Engineer: The target is a BrnT family toxin from Acidobacteriota: MKFTWDENKARKVKDEHKVEFDKIFDIFEDDFSLDIIDEKHSTPNETRFIIVGLTAEYGLIHLVYTMPSDEEIHFITARKAGKFYVEQYEENIRRT

The starting nanobody, numbered sequentially along its chain, is: QVQLQESGGGLVQAGESLRLSCAASGGTVTILSMGWFRQAPGKEREFVASINLLGKTSYAMDFVKGRFTISRDNSKNTLYLQMNSLKPEDTAVYYCAAAESWRVGRREEEYDYWGQGTQVTVSS

Co-folded model of the target and the binder:
Amino acid sequence: MKFTWDENKARKVKDEHKVEFDKIFDIFEDDFSLDIIDEKHSTPNETRFIIVGLTAEYGLIHLVYTMPSDEEIHFITARKAGKFYVEQYEENIRRT
Amino acid sequence: QVQLQESGGGLVQAGESLRLSCAASGGTVTILSMGWFRQAPGKEREFVASINLLGKTSYAMDFVKGRFTISRDNSKNTLYLQMNSLKPEDTAVYYCAAAESWRVGRREEEYDYWGQGTQVTVSS
Repeated sequence: MKFTWDENKARKVKDEHKVEFDKIFDIFEDDFSLDIIDEKHSTPNETRFIIVGLTAEYGLIHLVYTMPSDEEIHFITARKAGKFYVEQYEENIRRT
Repeated sequence: QVQLQESGGGLVQAGESLRLSCAASGGTVTILSMGWFRQAPGKEREFVASINLLGKTSYAMDFVKGRFTISRDNSKNTLYLQMNSLKPEDTAVYYCAAAESWRVGRREEEYDYWGQGTQVTVSS
């Protein structure tokens, strides 16, 4: 599995959201993640995904990504999860 | 529409090995995890193993993990179950399942798509 991103976007996300893309790879190992298809921002040629999951560096992160292939995860943007997603994540823990 | 097709079932003697396959087709870009379940005669369907695109796995019990190995070929959208040292109690219909989640879930409710099943019969 290859993790990729646009470096200009990564710098903007770090500056604006204080999240470094290369420090959140463990989000995909969270047993309690919320996994969502972002239909609003998806196109016929590009499905956008959202994962809300716990990271060692930042706690609960909301990550938007695409998958150009089965072997590539391309990061679009990330930020610390807002209250709505924190509550959804906590509910997911109680349900599983 | 995602479609799952199992193959590789059959009749074997106790102690022998068998490899099951599951081919996924149609809209597979959103499939992030896959799993195997089984249903023995007169019993409820039970979890066997699951795997995601990053290779994280979950197994029902430690002794199943010691005899069974789940794997996935991402380039062919194909799921495998290697079953070694088969016992008569492994006799069941084996089902392939797929989910739109990275979680390696153990419950049927976490899976969005299901195959028709393949029969495995282990004689003593």

Analyst: All structures and binding changes here come from computational prediction, not measurement.

Engineer: What does L53F+L54M do in the binder's CDR2?

Analyst: It is predicted to bind far worse. Leu53 only grazes the target's Met1 and Met67, while Leu54 rests against Met1 and Phe28. Both replacements are hydrophobic, yet no reliable complex emerges, and neither can be blamed alone.

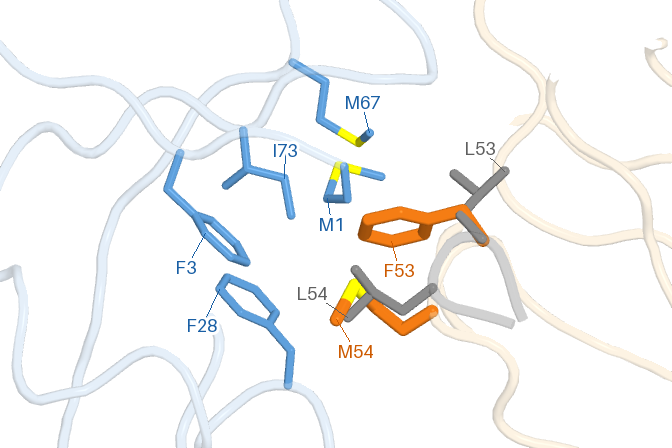
L53F+L54M near target Met1, Phe28 and Met67, with old side chains gray, new ones orange and target residues blue. Dashes in these pictures mark polar contacts in a single prediction; the discussion ignores those that don't recur across predictions.

Engineer: And L54G by itself?

Analyst: Computed binding goes down sharply, leaving the binder's placement uncertain. Glycine has no side chain to cover the target's Met1 and Phe28, which suggests that this hydrophobic contact matters.

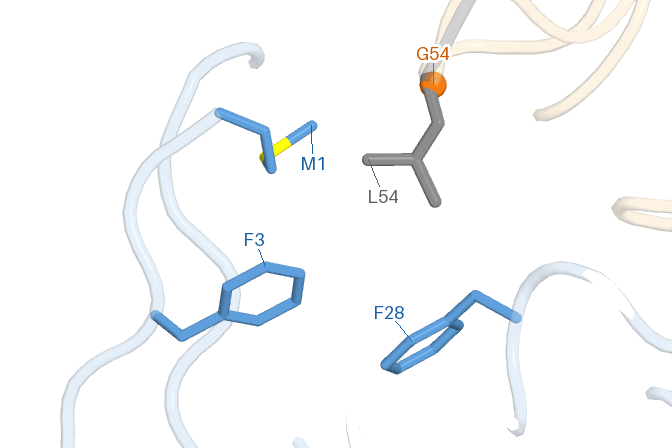
L54G with target Met1, Phe3 and Phe28.

Engineer: How does S101Y fare in CDR3?

Analyst: The calculation strongly disfavors it and gives no dependable pose. Ser101 sits against the target's Asp35 and hydrogen-bonds to it. Tyrosine also has a hydroxyl, but on a long, bulky ring that probably cannot fit the same spot.

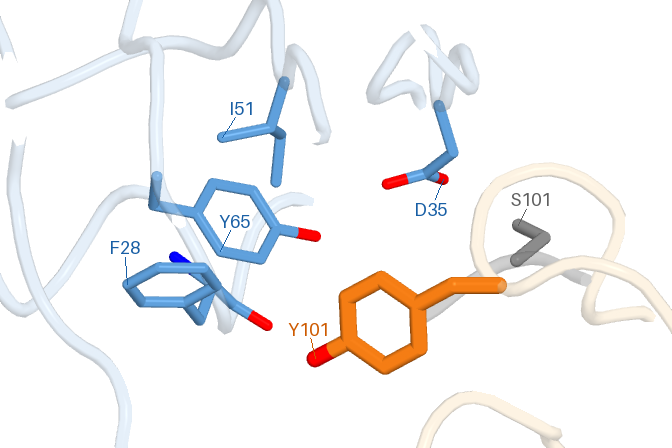
S101Y with target Phe28, Asp35, Ile51 and Tyr65.

Engineer: What about R107Y, further along that loop?

Analyst: Predicted affinity falls steeply, with no settled binding mode. Arg107 lies near the target's Arg95, so removing its positive charge might be expected to relieve repulsion. The contacts don't explain the loss.

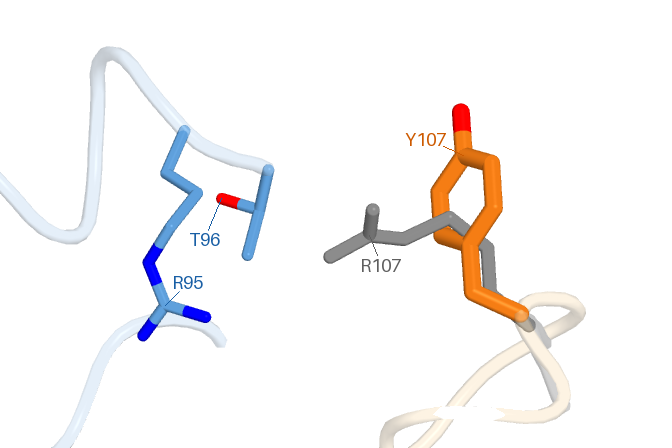
R107Y with target Arg95 and Thr96.

Engineer: Suppose the candidate carries V29F+L54W.

Analyst: That is expected to be a much weaker binder. Val29 in CDR1 just brushes the target's Thr47 and Phe49, and Leu54 covers Met1 and Phe28. Either large ring could crowd the interface, but there is no trustworthy structure to show it.

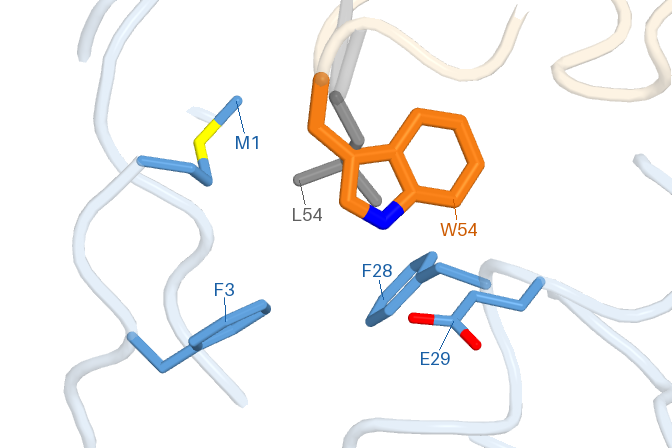
The L54W edit with target Met1, Phe3, Phe28 and Glu29.

Engineer: What happens with N52M in CDR2?

Analyst: It is heavily disfavored by the calculation, and the docking becomes uncertain. Asn52 makes only slight contact with the target's Phe28. A small polar residue may help shape the loop, though that contact alone says little.

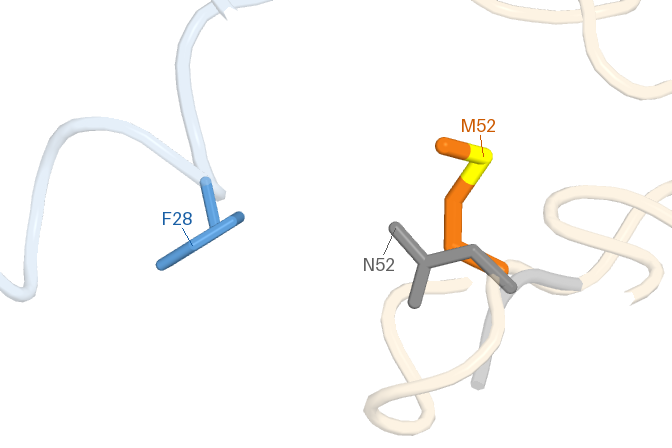
N52M beside target Phe28.

Engineer: And L32V+R103Q?

Analyst: Computed binding drops a long way, without a credible pose. Leu32 in CDR1 leans on the target's Met67. Arg103 in CDR3 lies against Asp31 and Phe32, hydrogen-bonds to the Ser33 backbone and forms a salt bridge with Asp35. Valine shortens the reach and glutamine removes the charge, so either could contribute.

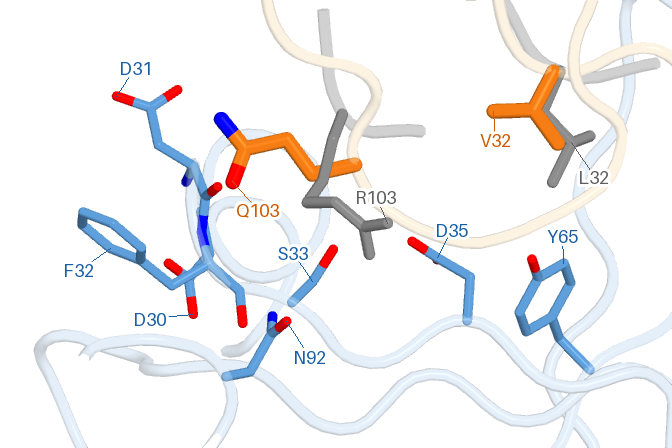
L32V+R103Q with target Asp31, Phe32, Ser33, Asp35 and Tyr65.

Engineer: How about R103H+R107M?

Analyst: This pair is also predicted to bind far worse, with no clear placement. Histidine is shorter than arginine and mostly neutral, a poor substitute in the bridge to the target's Asp35. The binder's Arg107 changes too, however, so the cause remains ambiguous.

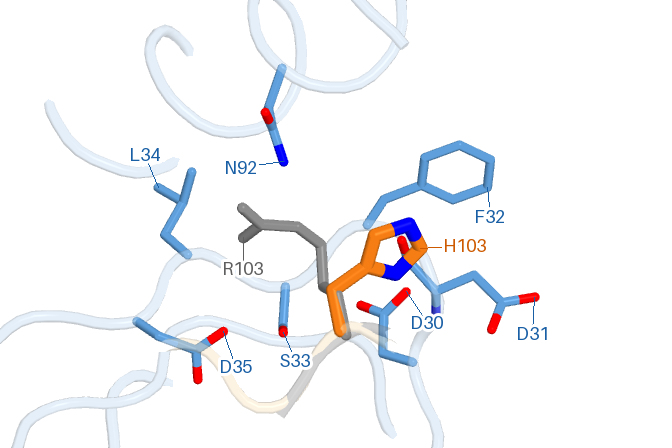
The R103H edit with target Asp31, Phe32, Ser33 and Asp35.

Engineer: What does T30R do in CDR1?

Analyst: Predicted affinity rises, and this candidate replaces the starting design as the incumbent. Thr30 contacts the target's Ile37 and Phe49. Arginine keeps Ile37, gives up Phe49 and reaches Glu39 to form a salt bridge, plausibly because it combines a long hydrocarbon stem with a charged tip. Meanwhile, the binder's Leu32 picks up Phe49, and Leu53 settles against Met67.

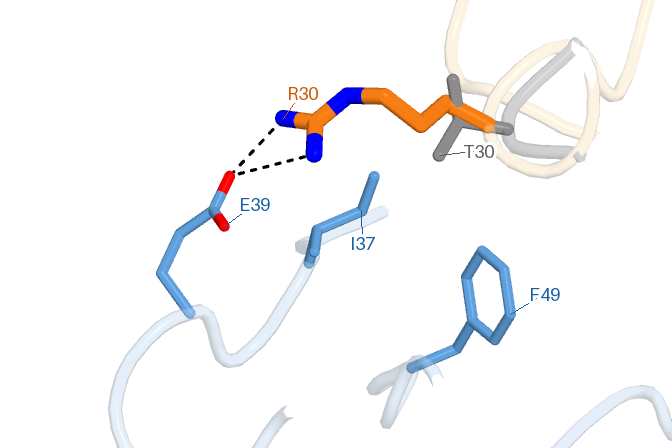
T30R with target Ile37, Glu39 and Phe49.

Engineer: From there, what about R30I+K56Y?

Analyst: The calculation disfavors it by a wide margin and yields no reliable complex. Isoleucine cannot keep the bridge to the target's Glu39. Lys56 in CDR2 pairs with Asp31 and hydrogen-bonds to the Glu29 backbone, and tyrosine lacks its charge. Losing both salt bridges is a plausible cause, though their shares are unknown.

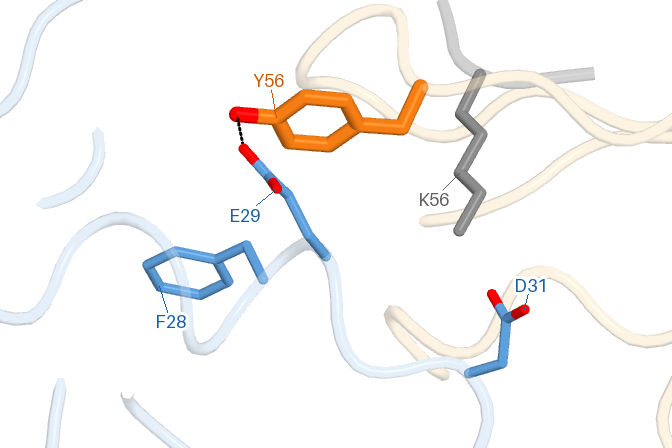
The K56Y edit with target Phe28, Glu29 and Asp31.

Engineer: And V29I+L53K?

Analyst: It is expected to be a stronger binder and becomes the incumbent, retaining Arg30. Where Val29 skims the target's Thr47 and Phe49, Ile29 nestles against Met67, Ser69 and Asp70. Lys53 trades leucine's contact with Met67 for a salt bridge to Asp70. Both edits engage the same target loop, and either or both may supply the gain.

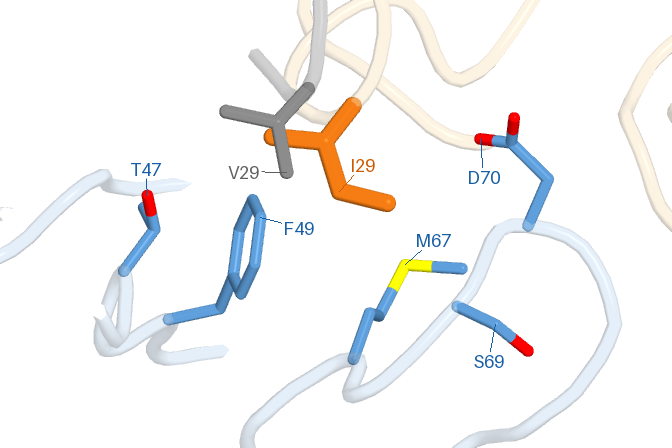
The V29I edit with target Thr47, Phe49, Met67, Ser69 and Asp70.

Engineer: What comes of W102F in CDR3?

Analyst: Computed binding goes down. Trp102 sits among the target's Phe28, Met67 and Ile73, hydrogen-bonds to Tyr65, and uses its backbone to bond to Asp35. Phenylalanine touches Phe28, Tyr65 and Ile73 but loses Met67 and both hydrogen bonds. The site seems to suit tryptophan's larger ring and its NH donor.

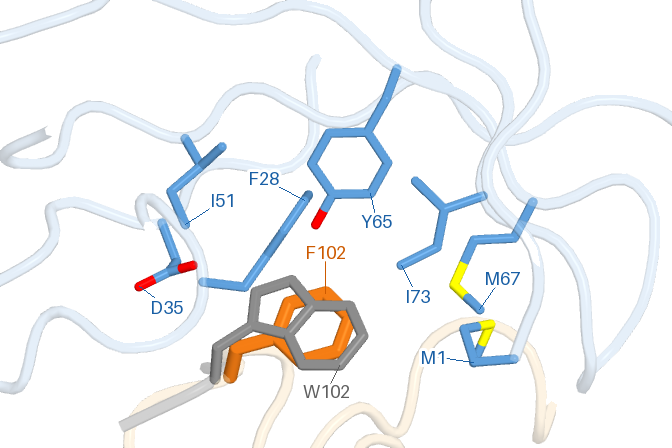
W102F with target Phe28, Asp35, Tyr65, Met67 and Ile73.

Engineer: How does L32R+L54N compare with the incumbent?

Analyst: It is predicted to bind much worse, and its pose is unresolved. Leu32 now lightly touches the target's Tyr65 and Met67, while Leu54 still covers Met1 and Phe28. Charged or polar groups probably suit these largely nonpolar surroundings poorly, but the two effects can't be separated.

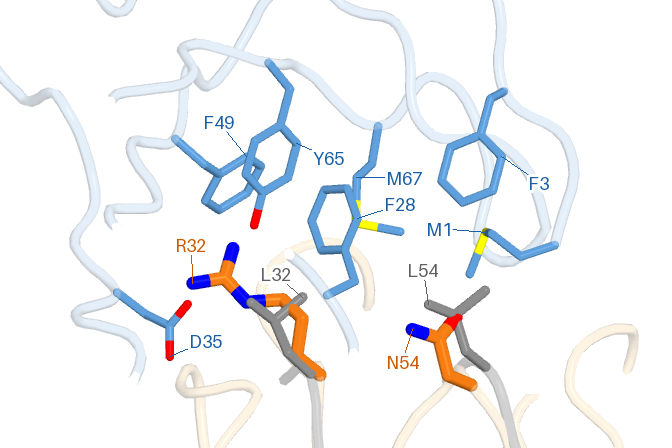
L32R+L54N with target Met1, Phe28, Tyr65 and Met67.

Engineer: What about K53I?

Analyst: Predicted affinity falls sharply. Isoleucine contacts the target's Met1 and Met67, and the binder's Trp102 gains Ile51. But the salt bridge to Asp70 disappears, as do Ile29's contacts with Met67, Ser69 and Asp70. Lys53 may therefore help hold both CDR1 and CDR2 against that loop.

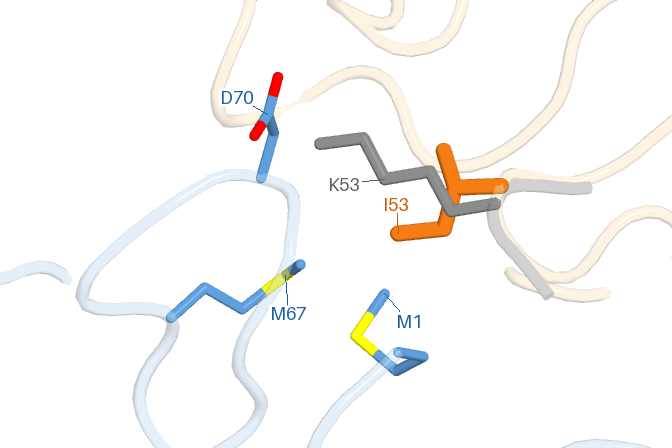
K53I with target Met1, Met67 and Asp70.

Engineer: And L32I?

Analyst: The calculation disfavors it. Isoleucine keeps a faint contact with the target's Met67 but loses Tyr65. The binder's Trp102 again gains Ile51, while Ile29 slips off Ser69 and Asp70. Branching nearer the backbone may nudge CDR1 out of position.

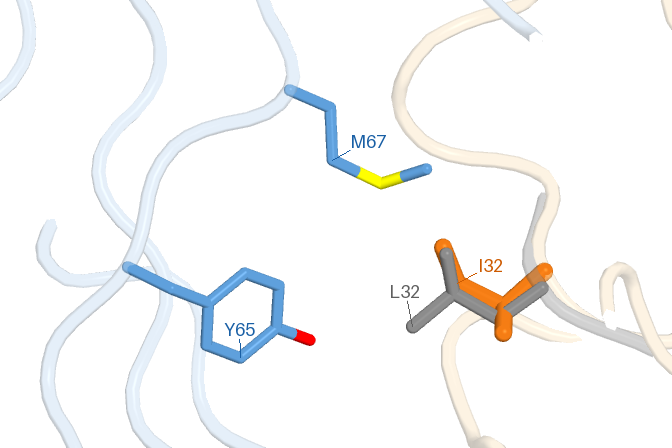
L32I with target Tyr65 and Met67.

Engineer: What does L54I do?

Analyst: Computed binding goes up, making this the incumbent. Isoleucine keeps leucine's contacts with the target's Met1 and Phe28 and adds Glu29. The binder's Asn52 gains a hydrogen bond to the Phe28 backbone, and Lys53 and framework Asn74 settle against Asp70. The same bulk in a different shape appears to seat CDR2 more snugly.

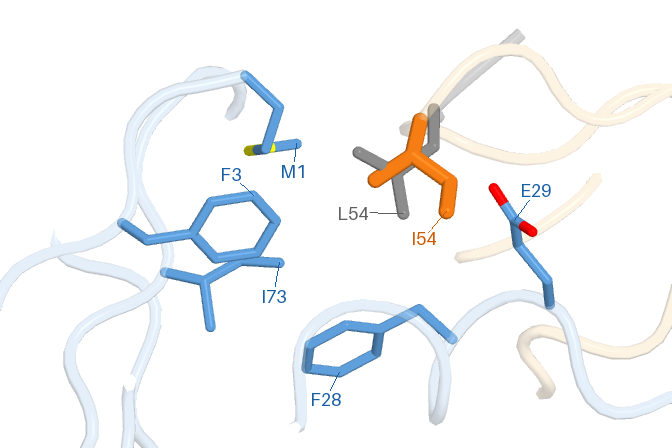
L54I with target Met1, Phe3, Phe28, Glu29 and Ile73.

Engineer: Which design comes out best overall?

Analyst: The one carrying V29I+T30R+L53K+L54I, which has a confidently modelled interface and is predicted to bind far better than the start.

Its sequence is: QVQLQESGGGLVQAGESLRLSCAASGGTIRILSMGWFRQAPGKEREFVASINKIGKTSYAMDFVKGRFTISRDNSKNTLYLQMNSLKPEDTAVYYCAAAESWRVGRREEEYDYWGQGTQVTVSS

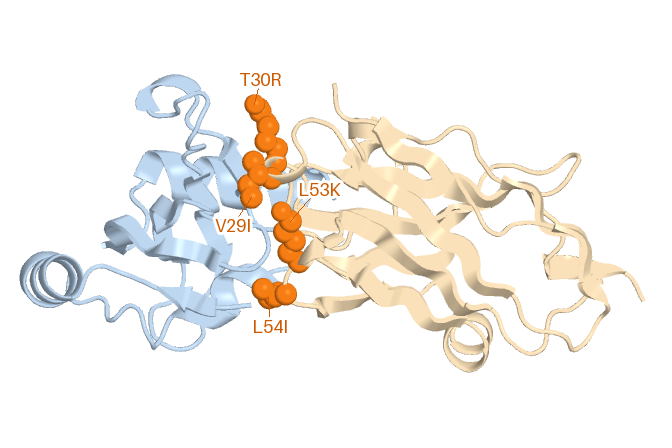
The final complex, with the target pale blue, the binder pale orange and side chains that differ from the start as orange spheres.

Engineer: So what does this target want from a binder?

Analyst: The predictions favor closely fitted hydrophobic side chains, flanked by positive charges that meet the target's acidic residues. The binder's Trp102 lies among the target's Phe28, Ile51, Met67 and Ile73 and hydrogen-bonds to Tyr65. Medium-sized aliphatic residues surround it: Ile54 on Met1 and Phe28, Leu32 on Phe49, and Ile29 on Met67, Ser69 and Asp70. Shape counts, since isoleucine is preferred at binder position 54 and leucine at 32.

For charge, the binder's Arg30 pairs with the target's Glu39, Lys53 with Asp70, Lys56 with Asp31, and Arg103 with Asp35, although Lys56 and Arg103 are only ever changed alongside other edits. Small polar residues add hydrogen bonds, Ser101 to the target's Asp35 and Asn52 to its Phe28 backbone.

The calculation argues against removing those charges, shrinking the binder's Trp102, stripping the side chain from position 54, or putting bulky residues at 52 and 101. It also disfavors tyrosine in place of Arg107, a reminder that a residue with no helpful contact is not necessarily free to change.